# Engineering a nanobody against FlaF

The target was the flagellar biosynthesis regulator FlaF from Hyphomicrobiales.

Target sequence: MMYQFSYADILADDADDARARERQALDQAVALLQHAGERAAGSPEATKALDFTNDLWAFFIRDLAHPGNAMPDELRANLMSIGLGVMAECRRIALGESRDFASVAEICGIIRDGLN

Starting nanobody, numbered sequentially rather than by an antibody scheme: EVQLLESGGGEVQPGGSLRLSCAASGSPLFLYAVSWYRQAPGKQREWVSTIVTFNRTNYAESVKGRFTISRDNAKNTLYLQMSSLRAEDTAVYYCARGKTPVYADGDEAAYWGQGTLVTVKP

In silico complex, binder last:
């Protein structure tokens, strides 16, 4: 099921609401990655988990890189580095160079919990 | 503030085993390259081993096959399992955390523990 936020919710863009959306997306990534880790490499579950996680972090990195982002520079750079690392590891798994879905899920979960 | 506290050092016979721990506070270790270094009396500090965010590890040639670095993210603790110990492994062992988050190798240490002494005695 695809979730669409109302245009009014996006325009109202409260920091608490944004954190909740980020936590929810990371929670979904964790669930998909844990499921994929229980299946064979190259499974449809693996493809879904890797694509979702990659797209999520690509989105986060674009937001973090935006000049108007109010987050402190050091934190933004650190989160961008983590995001690039997650995307690179998703690529390694997709290419069969790693099977460590659990490590990616753990990182996503730790970032999710830091958003509370 | 970032604090690193090593433990597990002690005296051991040649061929013996020892497990070092490094408990971290003030920063999650999983985000960074974290390393063990060692310094024997009268010698320069030397790199021993590094683990990065996705559990990729690297070792100094002198310890490969004998030492294993690992990390427990839930306990925010770095470990060094040492086996087949030799007299030349006698040193103060330090844990260190890198400066920036890395998914790849090669960050310089920014934070250091106080060290734990390992003595390998005949």
């Amino acid at each position: 099921m695809m979730y669409q936020f109302s245009y009014a919710d996006i325009l109202a863009d409260d920091a608490d609401d944004a954190r909740a959306r980020e936590r929810q997306a990371l929670d979904q990534a964790v669930a998909l990655l844990q499921h994929a880790g229980e299946r064979a490499a190259g499974s449809p579950e693996a493809t879904k988990a890797l694509d979702f996680t990659n797209d999520l972090w690509a989105f986060f990195i674009r937001d973090l890189a935006h000049p108007g982002n109010a987050m402190p520079d050091e934190l933004r750079a650190n989160l961008m580095s983590i995001g690039l690392g997650v995307m690179a590891e998703c690529r390694r798994i997709a290419l069969g160079e790693s099977r460590d879905f659990a490590s990616v899920a753990e990182i996503c979960g730790i970032i999710r919990d830091g958003l509370n | 503030e970032v604090q690193l506290l090593e433990s597990g050092g002690g005296e051991v016979q040649p061929g013996g085993s020892l497990r070092l721990s490094c408990a971290a506070s003030g920063s999650p270790l999983f985000l960074y390259a974290v390393s063990w270094y060692r310094q024997a009396p009268g010698k320069q500090r030397e790199w021993v081993s590094t683990i990065v965010t996705f559990n990729r590890t690297n070792y100094a040639e002198s310890v490969k096959g004998r030492f294993t670095i690992s990390r427990d993210n839930a306990k925010n603790t770095l470990y060094l399992q040492m086996s087949s110990l030799r007299a030349e492994d006698t040193a103060v062992y330090y844990c260190a955390r890198g400066k920036t988050p890395v998914y790849a190798d090669g960050d310089e240490a920014a934070y250091w523990g106080q060290g734990t002494l390992v003595t390998v005695k005949p």

All structures and effects on binding were computed predictions, not measurements.

## 1. Proline 101 to tyrosine

Pro101, in the binder's CDR3 loop, rested against target Asn78. With tyrosine there, the binder was predicted to hold the target less firmly than the starting design, which remained the incumbent. No reliable pose emerged. Tyrosine may have been too bulky, or the loop may have needed proline's rigidity.

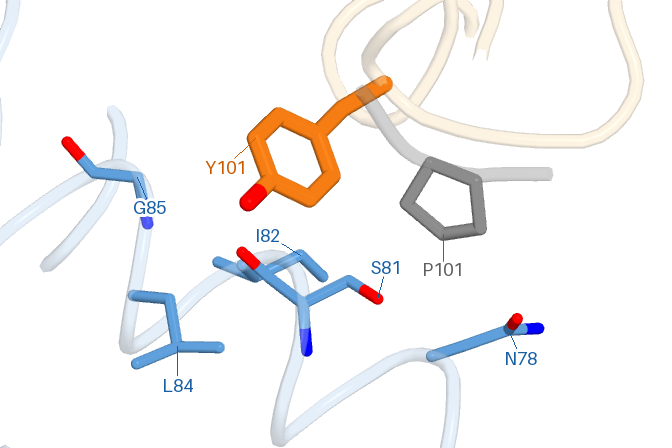
Proline 101 (gray) to tyrosine (orange), overlaid on the earlier pose, with target residues including Asn78, Ser81 and Ile82 in blue. Only one of the repeated predictions is pictured each time, with dashes for its possible hydrogen bonds; some don't hold up in repeat predictions, and the text doesn't count them.

## 2. Phenylalanine 54 to tyrosine

Phe54 in CDR2 lay against a helical surface formed by target Gly85, Val86, Glu89, Ser103, Val104 and Ile107. Predicted binding deteriorated with tyrosine, and the binder could not be placed confidently. The added hydroxyl was probably costly to bury in this largely nonpolar patch.

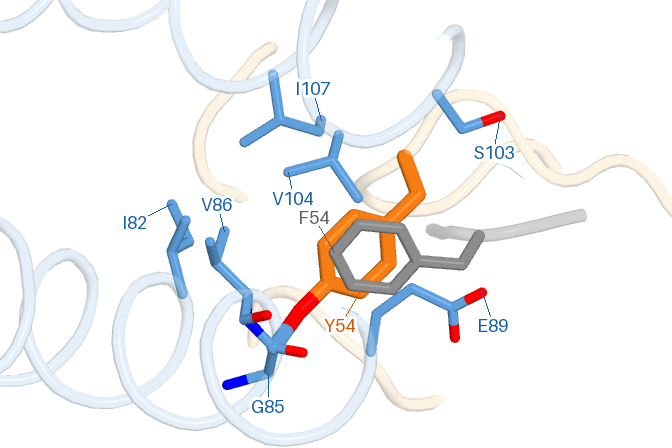
Phenylalanine 54 to tyrosine, near target Gly85, Glu89, Val104 and Ile107.

## 3. Arginine 56 to asparagine

Arg56 in CDR2 formed a salt bridge with target Glu89, close to the like charge of target Arg92. Computationally, the asparagine variant bound unfavorably compared with the incumbent. Its pose was uncertain, but losing the salt bridge plausibly outweighed any relief from repulsion.

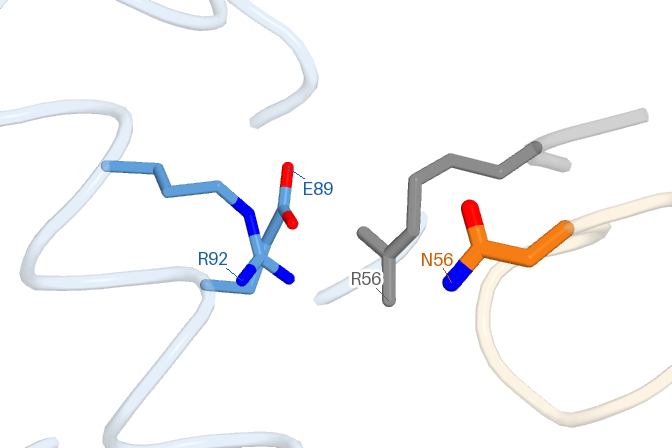
Arginine 56 to asparagine, with target Glu89 and Arg92.

## 4. Phenylalanine 54 to leucine

This mutation replaced the binder's ring beside target Val104 and Ile107 with a smaller, branched side chain. The model indicated impaired binding and gave no dependable pose. Hydrophobicity alone seemed insufficient without the ring's broad, flat face.

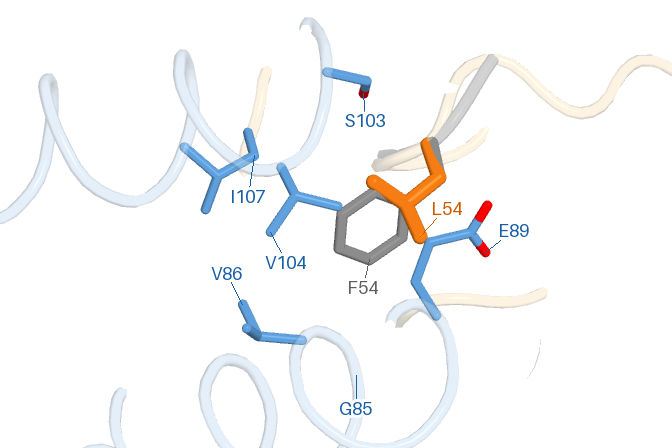
Phenylalanine 54 to leucine, overlaid on the earlier pose, near target Val86, Val104 and Ile107.

## 5. Threonine 100 to valine

Thr100 in CDR3 had no persistent target contact. Valine, which exchanges its hydroxyl for a methyl group, was expected to leave the nanobody binding more tightly, and this variant became the incumbent.

Val100 only grazed target Ser81, but the pose shifted. Binder Phe30 gained contact with target Glu106, binder Leu31 met target Ile107, and binder Pro101 formed a backbone hydrogen bond to target Ser81, while binder Phe54 lost target Val86. The benefit was therefore probably indirect, with a nonpolar residue seating the loop differently.

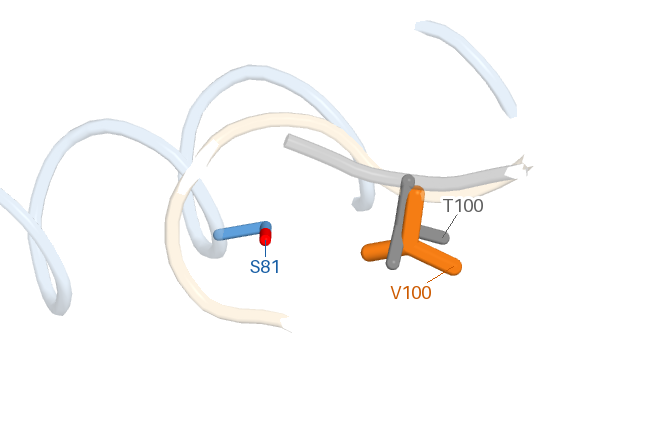
Threonine 100 to valine beside target Ser81, with the old binder overlaid on the new pose.

## 6. Phenylalanine 54 to leucine, alongside Val100

In the shifted pose, binder Phe54 still covered target Gly85, Glu89, Ser103, Val104 and Ile107. With leucine, the modelled binder held the target far less firmly than the incumbent. It had no well-defined pose, suggesting that the new contacts could not substitute for the ring.

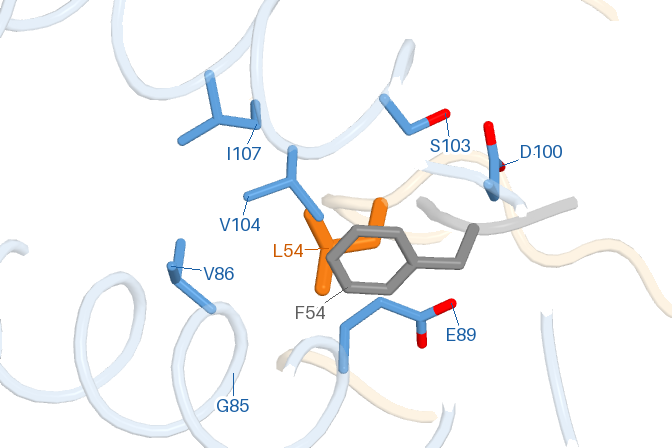
Phenylalanine 54 to leucine, near target Gly85, Glu89, Val104 and Ile107.

## 7. Proline 101 to leucine

Binder Pro101 now touched target Asn78 and Ile82, besides its backbone hydrogen bond to Ser81. Predicted binding deteriorated sharply with leucine, and no trustworthy complex resulted. Since leucine is also nonpolar, proline's compact shape or backbone constraint was the likelier requirement.

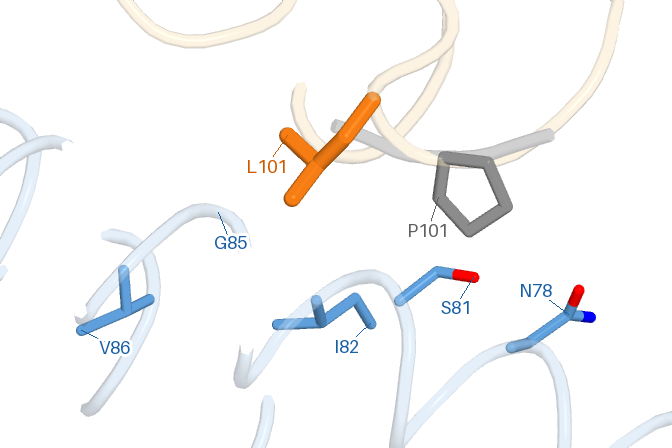
Proline 101 to leucine, near target Asn78, Ser81 and Ile82.

## 8. Valine 52 to asparagine

Val52 in CDR2 made no consistent contact with the target. Computationally, the asparagine variant bound unfavorably compared with the incumbent. Its placement was unresolved, so contacts offered no explanation. A polar residue may have unsettled the loop carrying Phe54.

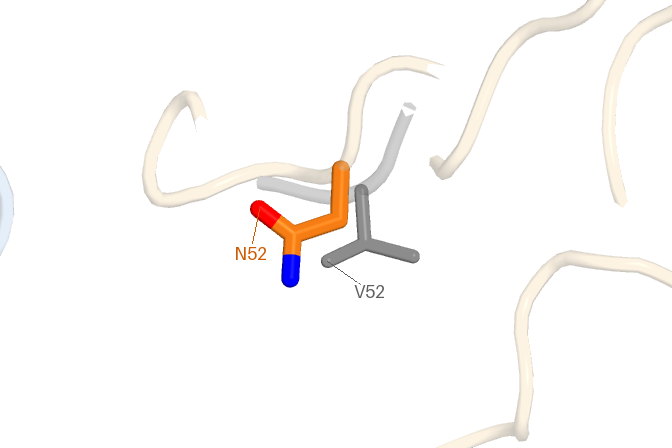
Valine 52 to asparagine, with no target residue close enough to draw.

## 9. Valine 100 to leucine

Binder Val100 brushed target Ser81. For the larger leucine, the model indicated improved binding, and the mutation was kept. Leu100 touched target Asn78 and Ser81 only lightly, but binder Pro101 now packed against Ser81 and binder Val102 reached target Ile107. Extra nonpolar bulk apparently helped position its neighbors.

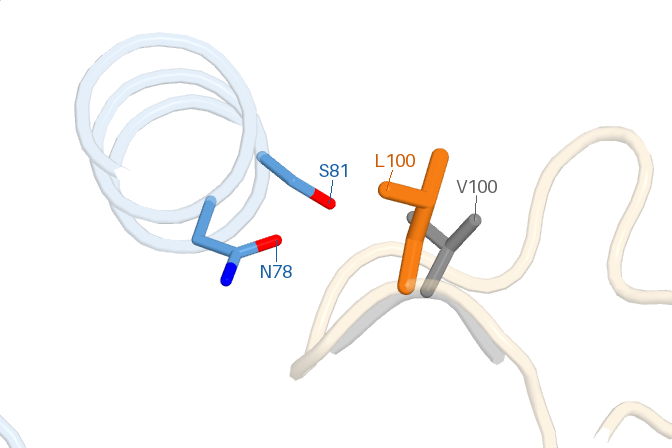
Valine 100 to leucine, with target Asn78 and Ser81.

## 10. Phenylalanine 30 to isoleucine

Phe30 in CDR1 lay across target Ser103, Glu106, Ile107 and Ile110. Isoleucine was expected to leave the nanobody binding more tightly, and this variant became the incumbent. Ile30 retained only the Glu106 contact, while binder Pro28 gained target Ile110. The smaller side chain may have let CDR1 fit the helix better, despite touching less of it itself.

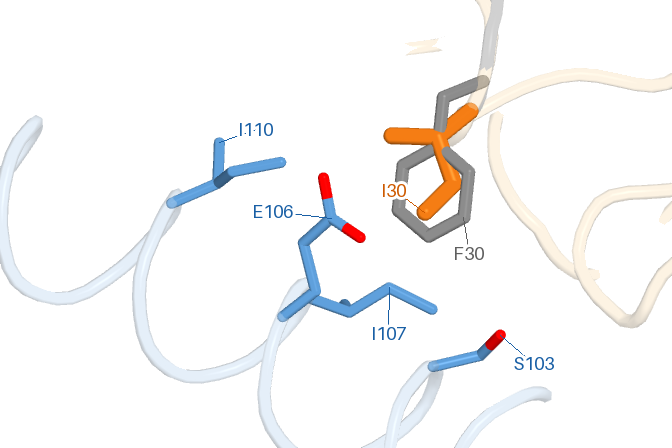
Phenylalanine 30 to isoleucine, with target Ser103, Glu106, Ile107 and Ile110.

## 11. Phenylalanine 54 to lysine

Binder Phe54 contacted target Glu89, Ser103, Val104 and Ile107. With lysine, the binder was predicted to hold the target far less firmly. No convincing pose remained. Although lysine could in principle pair with Glu89, a flexible, charged chain probably suited the nonpolar Val104 and Ile107 poorly.

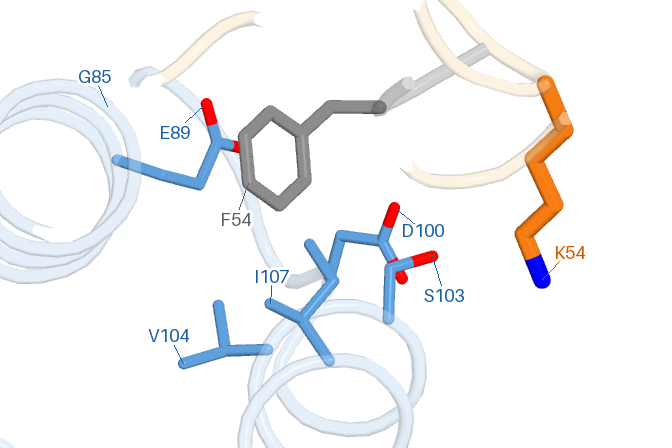
Phenylalanine 54 to lysine, overlaid on the earlier pose, near target Glu89, Asp100, Val104 and Ile107.

## 12. Lysine 99 to arginine

Lys99 in CDR3 had no regular partner on the target. Predicted binding held about steady with arginine, and the incumbent was retained. Arginine found no partner either, so preserving the charge presumably changed little.

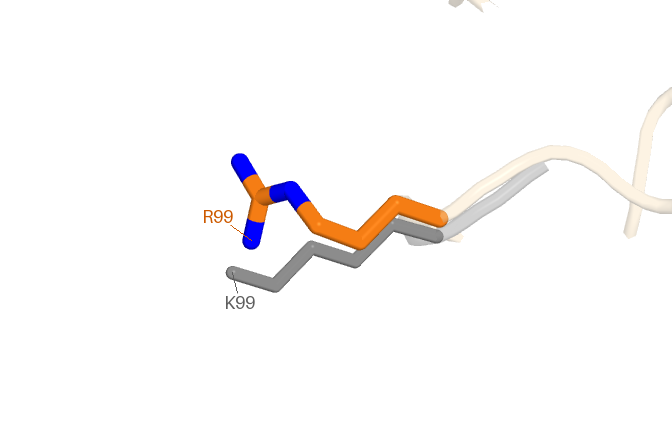
Lysine 99 to arginine, with no target residue near enough to show.

## 13. Leucine 100 to isoleucine

Binder Leu100 skimmed target Asn78 and Ser81. Computationally, the isoleucine variant bound favorably compared with the incumbent and replaced it. Ile100 made only glancing contact with Ser81, while binder Ile30 gained target Ser103. These small changes did not clearly explain the result, though branching nearer the backbone may have steadied CDR3.

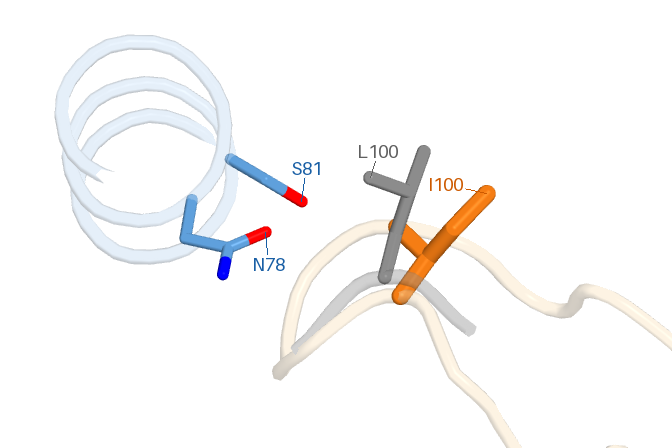
Leucine 100 to isoleucine, with target Asn78 and Ser81.

## 14. Asparagine 55 to threonine

Asn55 in CDR2 formed a hydrogen bond with Asp100, in a loop of the target. For threonine, the model indicated impaired binding. Thr55 also bonded to Asp100, so the contacts left the loss unexplained. Asparagine may have better suited the local backbone shape.

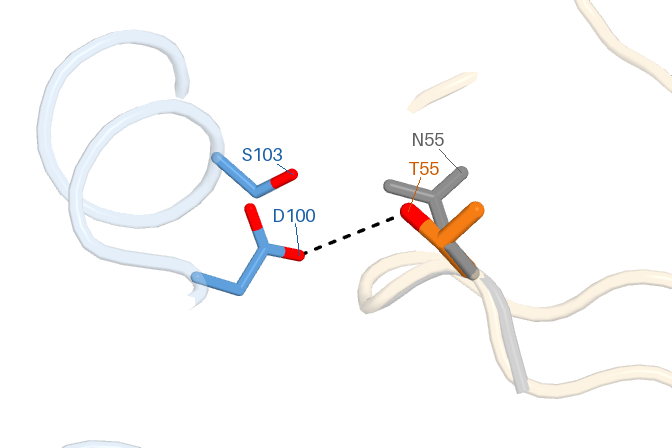
Asparagine 55 to threonine, with target Asp100 and Ser103.

## 15. Valine 52 to aspartate

Binder Val52 still lacked a stable target contact. Aspartate was expected to leave the nanobody binding less tightly. Asp52 also stayed clear of the target, and a new backbone hydrogen bond between binder Tyr103 and target Ser81 did not compensate. As with asparagine, polarity may have disturbed packing within the binder.

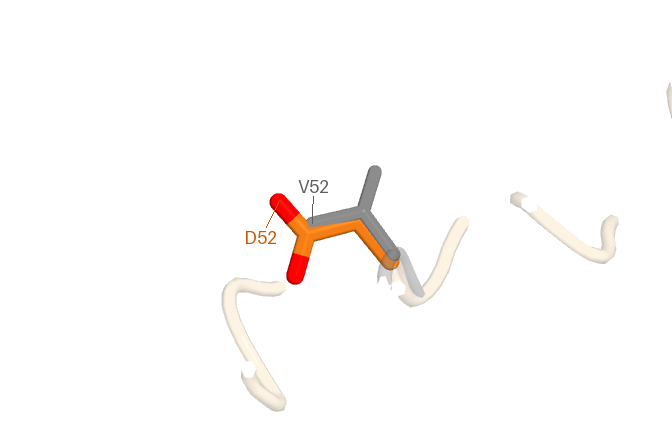
Valine 52 to aspartate, with no target residue within drawing range.

## 16. Leucine 31 to glutamine

Leu31 in CDR1 nestled against target Ile107 and Ile110. With glutamine, the modelled binder held the target far less firmly. Gln31 scarcely reached target Ile107, Ile110 and Ile111, and binder Phe54 lost Ile107, although binder Ile30 gained it. The amide was probably a poor match for side chains that offered no hydrogen bonds.

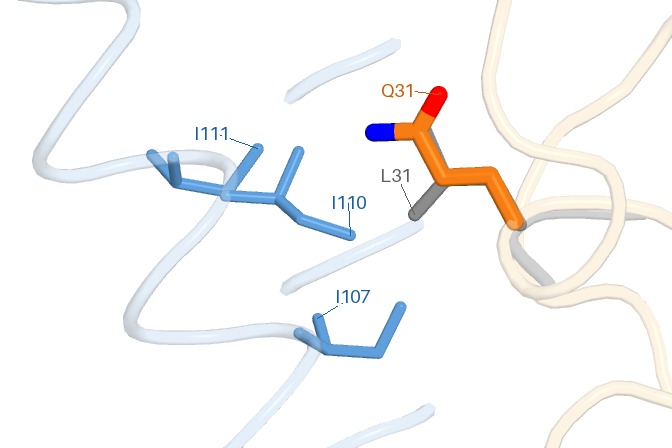
Leucine 31 to glutamine, with target Ile107, Ile110 and Ile111.

## 17. Isoleucine 100 to threonine

Binder Ile100 lightly touched target Ser81. When the original threonine was restored, predicted binding deteriorated. Thr100 kept that light touch, but the binder's framework residue Asn73 stopped packing against target Glu106. This supported an indirect role for a nonpolar side chain at position 100.

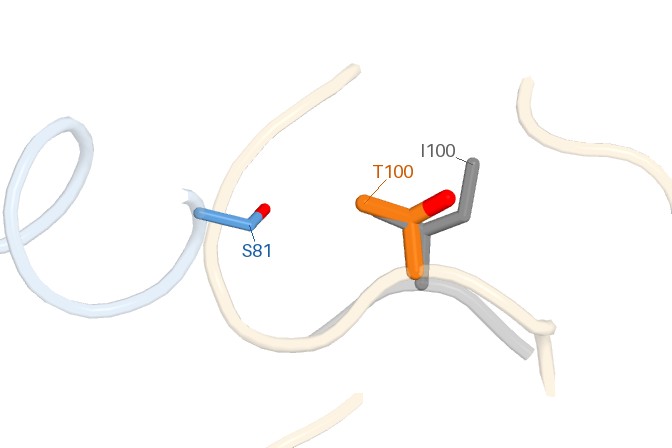
Isoleucine 100 to threonine, with target Ser81.

## 18. Proline 101 to serine

Binder Pro101 sat against target Asn78, Ser81 and Ile82 and made a backbone hydrogen bond to Ser81. Computationally, the serine variant bound very unfavorably compared with the incumbent.

Ser101 kept no lasting contact, binder Val102 lost target Ile82, and binder Arg56 lost its salt bridge to target Glu89. Binder Ile100 gained target Asn78 and Ile82, and binder Ile30 gained target Ile107. Removing the proline ring probably let CDR3 rearrange, with effects across the interface.

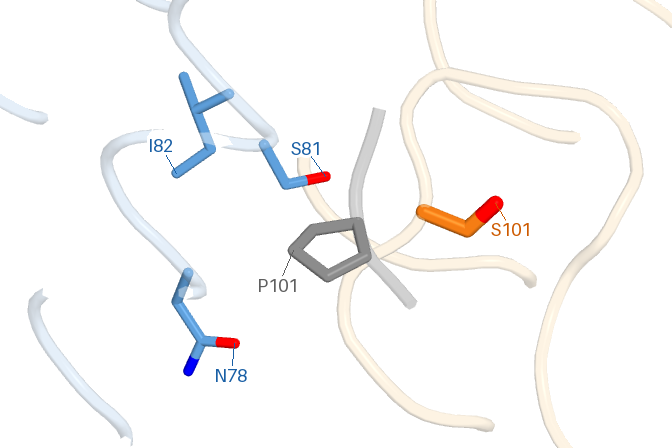
Proline 101 to serine, with target Asn78, Ser81 and Ile82.

## The resulting design

Variant 13 was the best overall, with far better predicted binding than the start. It carried phenylalanine 30 to isoleucine and threonine 100 to isoleucine.

Final sequence: EVQLLESGGGEVQPGGSLRLSCAASGSPLILYAVSWYRQAPGKQREWVSTIVTFNRTNYAESVKGRFTISRDNAKNTLYLQMSSLRAEDTAVYYCARGKIPVYADGDEAAYWGQGTLVTVKP

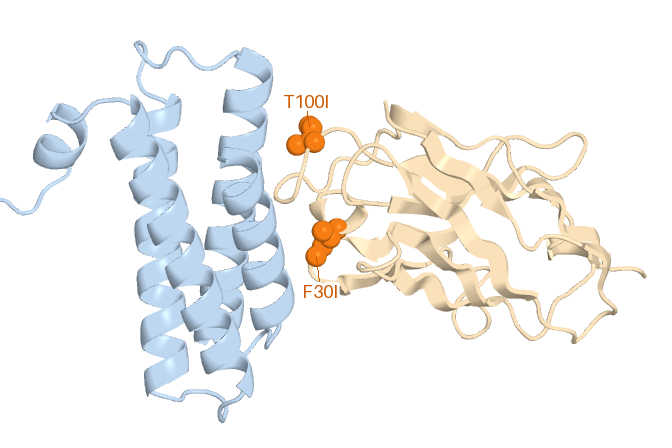
The final complex, with the target pale blue, the binder pale orange and the side chains that differ from the start as orange spheres.

## What the predictions favored

The predictions favored nonpolar coverage of FlaF's helical surface. Binder Phe54 lay against target Val104 and Ile107, binder Thr53 adjoined Ile107, and binder Leu31 covered target Ile107 and Ile110. In CDR3, rigid Pro101, together with Val102 and Tyr103, engaged the target helix from Asn78 to Gly85. Polar links joined binder Arg56, Asn55 and Asn73 to target Glu89, Asp100 and Glu106, respectively.

Isoleucine was preferred to phenylalanine at binder position 30, and to leucine, valine and threonine at position 100, probably because it helped neighboring residues fit. The predictions argued against replacing the binder's Phe54, Pro101, Asn55 or Arg56, and against polar side chains at its positions 31, 52 and 100, even where direct contact with the target was slight or absent.